Target, 2-amino-4-hydroxy-6-hydroxymethyldihydropteridine pyrophosphokinase: MYLGLGSNLGDRKQNLLQAESLLNLLIVEASSFYDTEPVDFLEQPWFLNRVLKIETDLPPRKLLQRCQQVEIKMGRKREIPKGPRIIDIDILFYGDLIVNEPDLIIPHPGIPERKFVLDPMNEIAQGFIHPQLQQPIHEILQSCPDNSVVIRRADLA

Starting binder: NRLWEQGYAVWRQLSRAELEEQYALIRARYEQLAAAPPDEYDAGWRAERLARLRLNLDIIEELLRQ

Here is the predicted structure of the unmutated complex.
């Protein structure tokens, strides 16, 4: 399973590390941190993003509830839709499962158009097959129309 | 300029070698998007993305001059 984490308020690295701790999940692998230019609402600070490979026995809905509980605990506050957040946690993939429920869509529908997801995914899982598109991550990244800036921060590891 | 300051805060943390690498990548993206057929993208979106790519190139150029 893969989770995407992001923060653009406060101490962004500490927020990601705190979220990882509070998730209390087995982290098999983590991407580098990435500084990323906002894509939807441009007049906000740049994000620090990371992708985690995790292992869990939680069903998809329980995993979602865990992610949402961490977001609430860390002070879920948003003035503007898609605006600044202390923490944002997305379920990207749950193995090869496809879930299409009103409040739970897996794989995450934004993946093919978001370099801030695809670049970290390509770092740790370039050959992973998107279960719906039937393409490896490196191919999806090549076709991605997103021109936003995404910078690997190997120095923050 | 708030967009400039937000980008500058990130770019100034990179080494000179990293700035040069990112400059080349961003320049390539800019040229690709600028050369795309006018009707391939929404015109407002395209103009906005070109402006953001140019802003980042200008910031990196400033840092490389220092």
């Amino acid at each position: 399973m893969y989770l995407g984490l992001g923060s653009n308020l406060g101490d962004r690295k500490q927020n990601l590390l705190q979220a990882e701790s509070l998730l209390n999940l087995l982290i098999v692998e983590a991407s580098s941190f990435y500084d990323t230019e906002p894509v939807d609402f441009l007049e906000q600070p740049w994000f620090l993003n990371r992708v985690l490979k995790i292992e869990t026995d939680l069903p998809p809905r329980k995993l979602l509830q865990r992610c949402q509980q961490v977001e609430i605990k860390m002070g879920r506050k948003r003035e503007i839709p898609k605006g600044p957040r202390i923490i944002d946690i997305d379920i990207l993939f749950y193995g090869d499962l496809i879930v299409n429920e009103p409040d739970l869509i897996i794989p995450h529908p934004g993946i093919p158009e978001r370099k801030f997801v695809l670049d970290p995914m390509n770092e740790i899982a370039q050959g992973f097959i998107h279960p719906q598109l039937q393409q490896p991550i490196h191919e999806i990244l090549q076709s991605c129309p997103d021109n936003s800036v995404v910078i690997r921060r190997a120095d923050l590891a | 300029n708030r967009l400039w300051e937000q980008g500058y805060a990130v770019w100034r943390q990179l080494s000179r070698a990293e700035l040069e690498e990112q400059y080349a990548l961003i320049r390539a993206r800019y040229e690709q998007l600028a050369a795309a057929p006018p009707d391939e993208y929404d015109a407002g979106w395209r103009a906005e993305r070109l402006a953001r790519l140019r802003l980042n190139l200008d910031i990196i150029e400033e840092l490389l001059r220092q």

The site on the target consists mostly of loops, including Glu37, Pro38, the stretch from Leu42 to Trp46, and Pro145, Asn147, Val149 and Arg153. Strands supply Asp35 and Ile151, and a helix supplies Arg12. The binder is a 66-residue miniprotein with three helices. All complexes here are computer models, and every binding outcome is predicted from them rather than measured. Each trial mutates the working design, the best so far, and is compared with it.

Trial 1. What does p.Trp11Leu, in the binder's first helix, do to binding?

Result: The mutant is expected to be a weaker binder. Trp11 lies against the target's Trp46, Val149 and Ile151, whereas leucine only grazes Ile151. The broad indole ring probably spans a hydrophobic patch that the smaller side chain cannot cover. Trp11 stays.

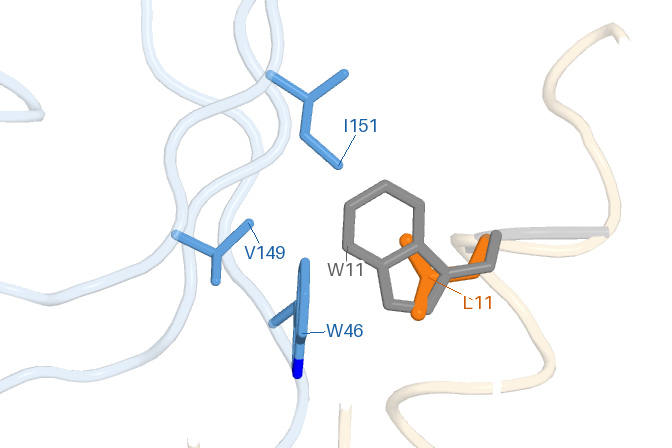
The p.Trp11Leu mutation near target Trp46, Val149 and Ile151, with the old side chain in gray, the new one in orange and target residues in blue. In every panel, a dashed line is a polar contact in that particular model; the description keeps to bonds found in a majority of the models.

Trial 2. How does the binder fare with p.Leu14Thr, in the loop after the first helix?

Result: The predicted effect is negative. Leu14 rests on the target's Ile151 and Arg153, while threonine keeps no lasting contact. It seems too short and polar to replace that packing, and leucine is retained.

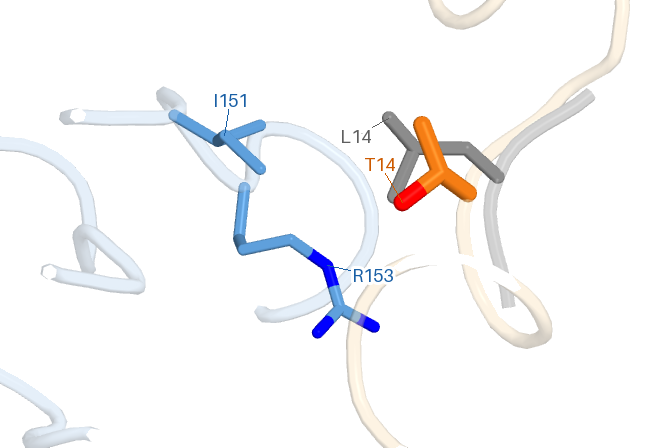
The p.Leu14Thr mutation, with target Ile151 and Arg153.

Trial 3. What follows from combining p.Gln6His and p.Val10Ile in the first helix?

Result: This pair is expected to make a stronger binder. Gln6 meets the target's Pro45, and histidine reaches Gln44 as well. Ile10 keeps valine's partners, target Asp35 and Trp46, while binder Glu48 loses its contact with target Leu42. A flat ring and an extra methyl group may each improve the fit, but their contributions cannot be separated. Both enter the working design.

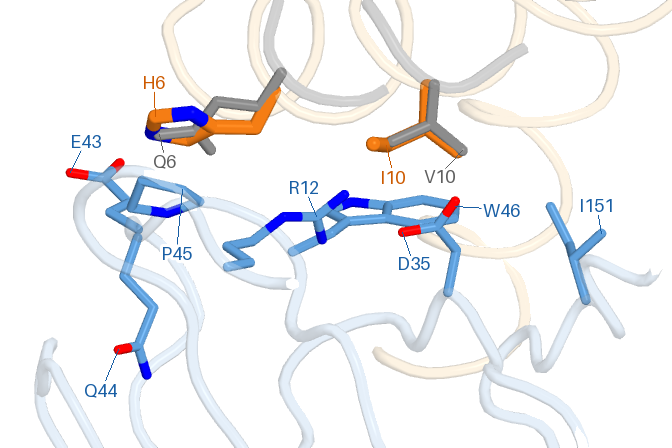
The p.Gln6His and p.Val10Ile mutations, with target residues including Asp35, Gln44, Pro45 and Trp46.

Trial 4. What happens with p.Ile10Leu, which exchanges one isomer for another in the first helix?

Result: A weaker binder is expected. The binder docks differently, and position 10 leaves the target's Asp35 and Trp46 for Phe41, Glu43, Gln44, Pro45 and Pro84. Since the two side chains are alike in size and hydrophobicity, the position of the branch probably matters. Ile10 remains.

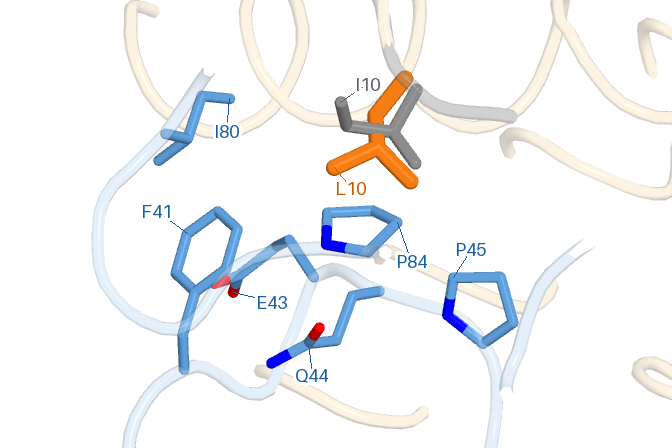
The p.Ile10Leu mutation, with the old binder laid onto the new pose near target Phe41, Glu43, Gln44, Pro45 and Pro84.

Trial 5. What is the joint effect of p.Leu3Met and p.Ile10Asn, both in the first helix?

Result: The predicted effect is about neutral, although the binder sits in another orientation. Leu3 lies against the target's Leu42 and Glu43, whereas methionine only brushes Glu43. Asn10 gives up target Asp35 and Trp46, instead hydrogen bonding to the Glu43 backbone and touching Pro84. These contacts may offset the losses. Neither mutation is kept.

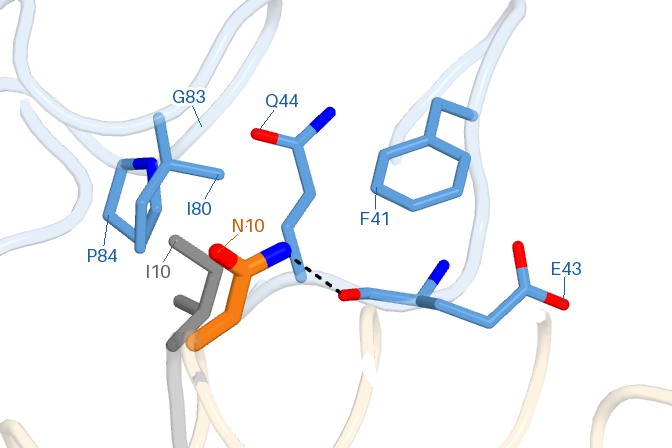
The p.Ile10Asn mutation, with the old binder laid onto the new pose near target Glu43 and Pro84.

Trial 6. How does p.Arg52Asn, in the third helix, affect the design?

Result: It is expected to bind about as well as before. Arg52 lies along the target's Glu37 and Leu42, forms a salt bridge with Glu37 and hydrogen bonds to the Pro38 backbone. Asparagine keeps only the Leu42 contact, in a changed binding arrangement. The contacts do not explain why the losses cost so little. The working design keeps Arg52.

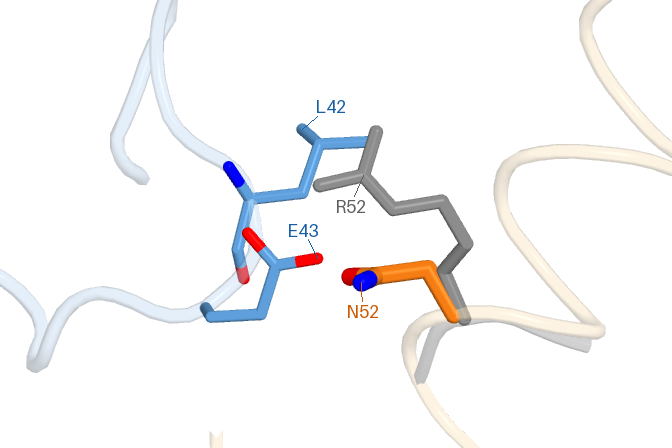
The p.Arg52Asn mutation, with the old binder laid onto the new pose near target Leu42 and Glu43.

Trial 7. What comes of p.His6Trp in the first helix?

Result: The predicted effect is positive. Tryptophan keeps histidine's contacts with the target's Gln44 and Pro45 and extends to Glu43, although binder Leu3 loses touch with target Leu42. Aromatic rings often pack well against proline, and the larger ring probably covers more of this loop. Trp6 is carried forward.

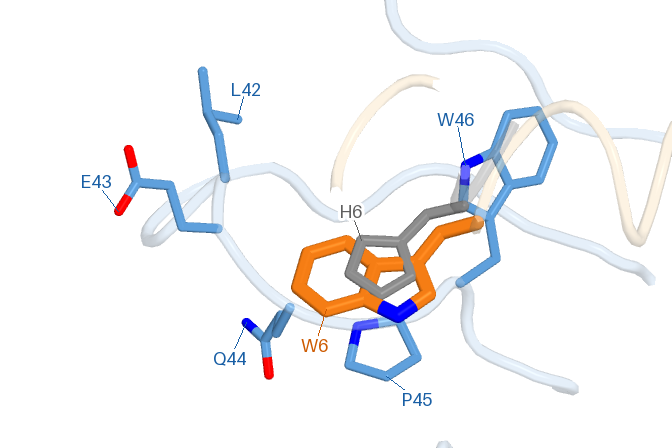
The p.His6Trp mutation beside the target loop from Leu42 to Trp46.

Trial 8. How do p.Leu3Met and p.Gly7Leu act together in the first helix?

Result: The double mutant is expected to be a much weaker binder. Gly7 lightly touches the target's Trp46, but Leu7 meets Phe41 and Glu43 as the binder adopts another placement. Position 3 loses its contact with target Glu43. Leucine may not fit where glycine lets the helix approach closely. Met3 was tolerated alongside another mutation in trial 5, which casts suspicion on Leu7 without isolating it. Both are discarded.

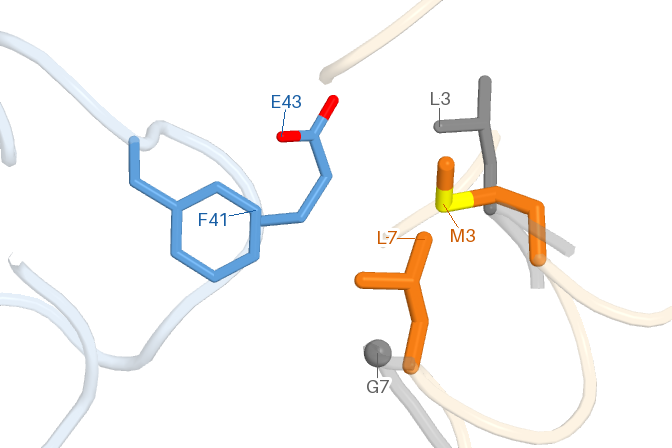
The p.Gly7Leu and p.Leu3Met mutations, with the old binder laid onto the new pose near target Phe41 and Glu43.

Trial 9. What does p.Leu53Thr do in the third helix?

Result: Predicted binding is essentially unchanged. Leu53 only skims the target's Asn147, and threonine has no persistent partner, so there is probably little to lose. Binder Arg49 also gains a salt bridge with target Glu37, with no net benefit. Leu53 stays.

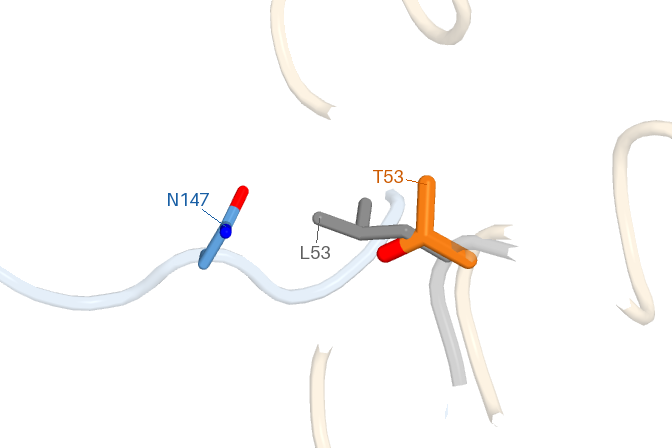
The p.Leu53Thr mutation, with target Asn147.

Trial 10. How does the design respond to p.Arg52Ala in the third helix?

Result: Again the predicted effect is roughly neutral. Alanine loses arginine's salt bridge and its packing against the target's Glu37 and Leu42, leaving a faint touch on Glu37. Meanwhile binder Arg49 pairs with Glu37, and binder Asn56 meets target Trp46, which may compensate. Together with trial 6, this suggests that Arg52 is dispensable in this background, though it stays in the working design.

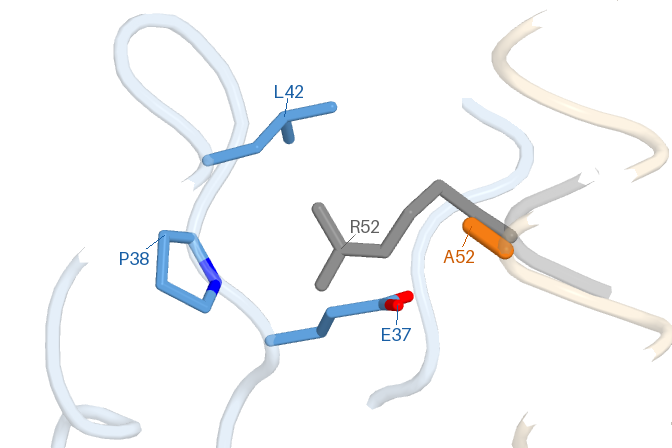
The p.Arg52Ala mutation, with target Glu37, Pro38 and Leu42.

Trial 11. What happens when p.Arg49Lys accompanies p.Arg52Tyr in the third helix?

Result: The predicted effect is strongly negative. Position 49 trades a glancing contact with the target's Asn147 for one with Leu42. Tyr52 still lies against target Glu37 and Leu42 and hydrogen bonds to Trp46, but the salt bridge is gone, and binder Leu14 loses target Arg153. Smaller residues at 52 also lacked that bridge and were tolerated, so the bulky ring may be disturbing the fit, though Lys49 could share responsibility. Neither is adopted.

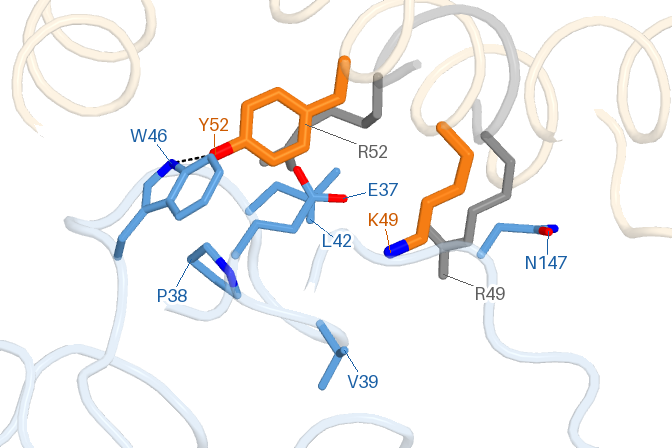
The p.Arg52Tyr and p.Arg49Lys mutations, with target residues including Glu37, Leu42, Trp46 and Asn147.

Trial 12. What is the outcome of p.Ile10Ala in the first helix with p.Leu14Asp in the following loop?

Result: A far weaker binder is expected. The binder relocates, and position 10 moves from the target's Asp35 and Trp46 to Phe41, Gln44 and Pro84. Position 14 leaves target Ile151 and Arg153 and only brushes Asn8, Leu9, Gly10 and Pro45. Removing two sizable hydrophobic side chains probably undermines the original placement, though the share of each is unknown. Ile10 and Leu14 remain.

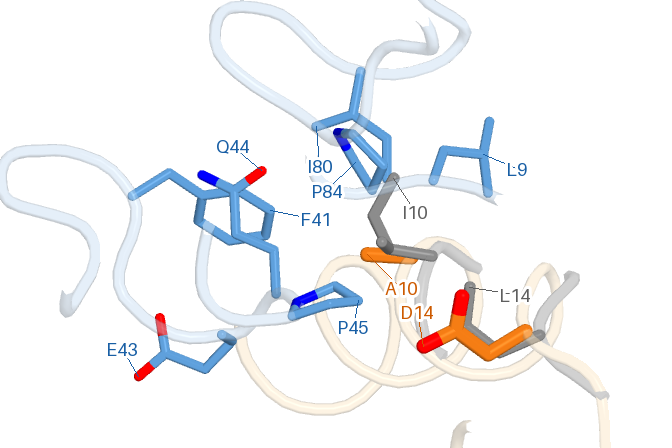
The p.Ile10Ala and p.Leu14Asp mutations, with the old binder laid onto the new pose near target Leu9, Phe41, Gln44, Pro45 and Pro84.

Trial 13. How does p.Arg49Ala, in the third helix, change the prediction?

Result: The mutant is expected to be a stronger binder. Arginine only grazes the target's Asn147, whereas alanine sits against it. Binder Asn56 gains a contact with target Val149, and binder Arg29 is no longer close to the similarly charged target Lys115. A small side chain may let the helix settle more snugly while easing that repulsion. Ala49 joins the working design.

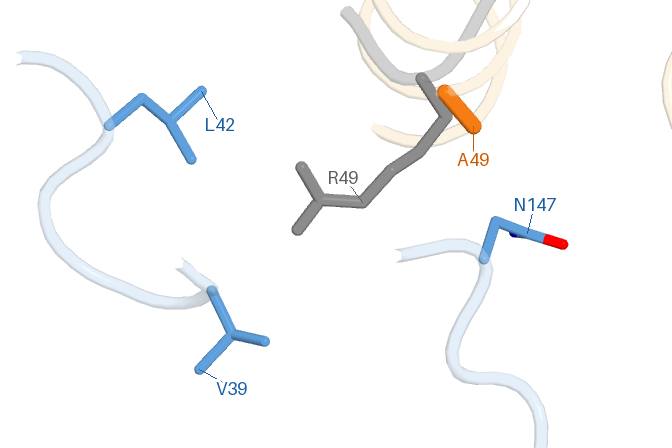
The p.Arg49Ala mutation, with target Val39, Leu42 and Asn147.

Trial 14. What does p.Trp6Ile do in the first helix?

Result: Its predicted effect is large and negative. Tryptophan's contacts with the target's Glu43, Gln44 and Pro45 give way to a contact with Phe41. The binder shifts, and its Asn56 loses target Val149. Hydrophobicity alone appears insufficient here, and the loop probably favors a broad, flat ring. Trp6 is kept.

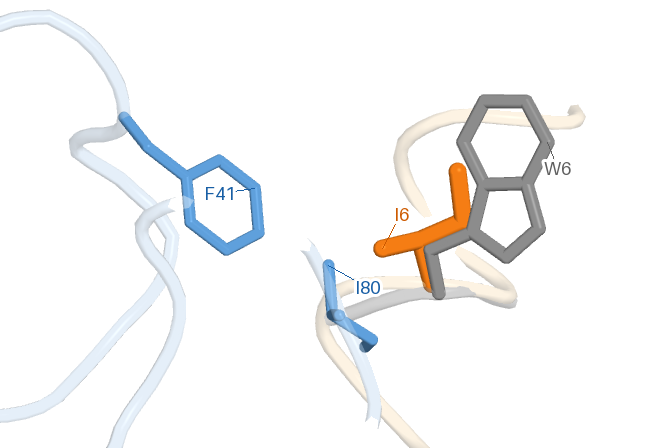
The p.Trp6Ile mutation, with the old binder laid onto the new pose near target Phe41 and Ile80.

Trial 15. What if p.Trp6Gln and p.Ile10Val restore the starting residues in the first helix?

Result: The design is expected to be a weaker binder. Gln6 touches the target's Gln44 and Pro45 and hydrogen bonds to the Gln44 backbone, but lacks tryptophan's contact with Glu43. Val10 has the same partners as isoleucine, and binder Leu3 regains target Leu42. The gains apparently do not replace the larger side chains. Loss of the ring is a plausible cause, but valine's part is not isolated. Trp6 and Ile10 stay.

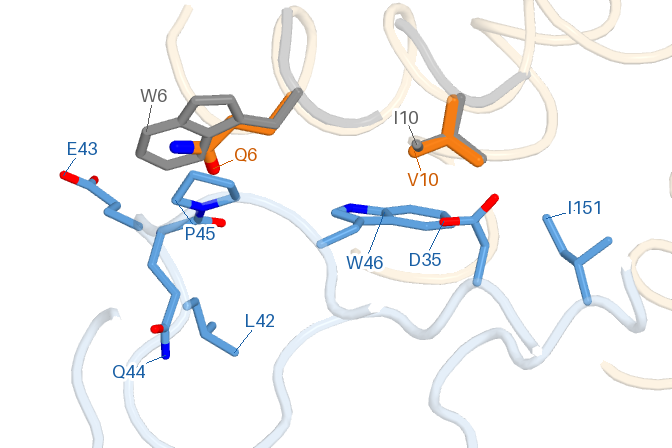
The p.Trp6Gln and p.Ile10Val mutations, with target residues including Asp35, Glu43, Gln44, Pro45 and Trp46.

Trial 16. How does the binder fare with p.Ala49Leu in the third helix?

Result: The predicted effect is negative. Leucine contacts the target's Asn147, as alanine does, and binder Gln13 gains packing against target Arg153. However, binder Asn56 loses target Val149, and binder Arg29 is again near target Lys115. These two changes reverse those of trial 13, suggesting that bulk at 49 hinders seating whether or not it is charged. Ala49 is retained.

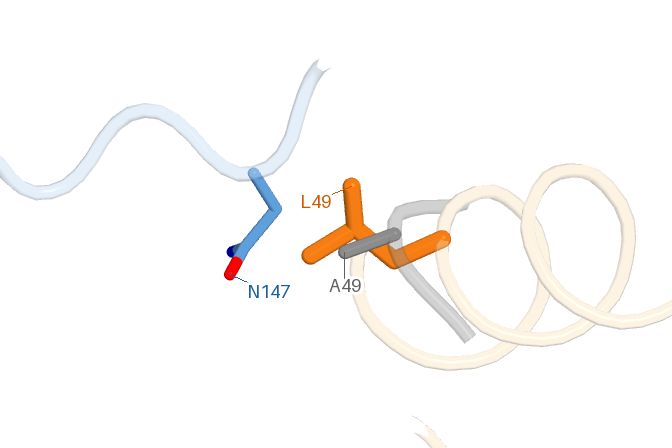
The p.Ala49Leu mutation, with target Asn147.

The best design overall comes from trial 13 and differs from the start by p.Gln6Trp, p.Val10Ile and p.Arg49Ala. It is expected to be a much stronger binder than the starting design, and its interface is modeled with confidence.

Final binder: NRLWEWGYAIWRQLSRAELEEQYALIRARYEQLAAAPPDEYDAGWRAEALARLRLNLDIIEELLRQ

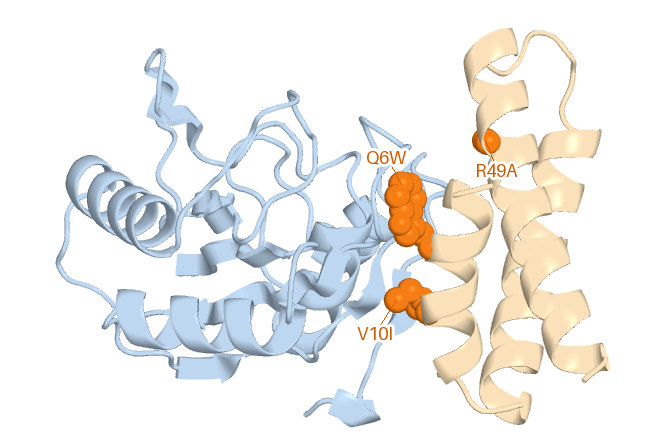
The final complex, with the target in pale blue, the binder in pale orange and side chains that differ from the start as orange spheres.

The predictions favor an interface carried by the binder's first helix and the loop after it. Position 6 does best with a large aromatic ring against target Glu43, Gln44 and Pro45, and position 11 with tryptophan across target Trp46, Val149 and Ile151. Position 14 favors a hydrophobic side chain long enough to reach target Ile151 and Arg153. At position 10, the beta-branched isoleucine and valine preserve the contacts with target Asp35 and Trp46. In the third helix, a small residue is favored at 49, beside target Asn147.

Polar contacts surround this packing in the final model: binder Arg2 pairs with target Glu43, Gln13 with target Arg153, Arg29 with target Asn147, and both Arg52 and Asn56 with target Glu37. Their individual value is mostly untested, and positions 52 and 53 tolerated smaller residues while Arg49 was present.

The predictions argue against replacing the rings at 6 or 11 with aliphatic side chains, placing leucine at 10, putting a short polar residue at 14, or adding bulk at 49. Leucine at 7 and tyrosine at 52 also merit caution, although each was tried only alongside another mutation.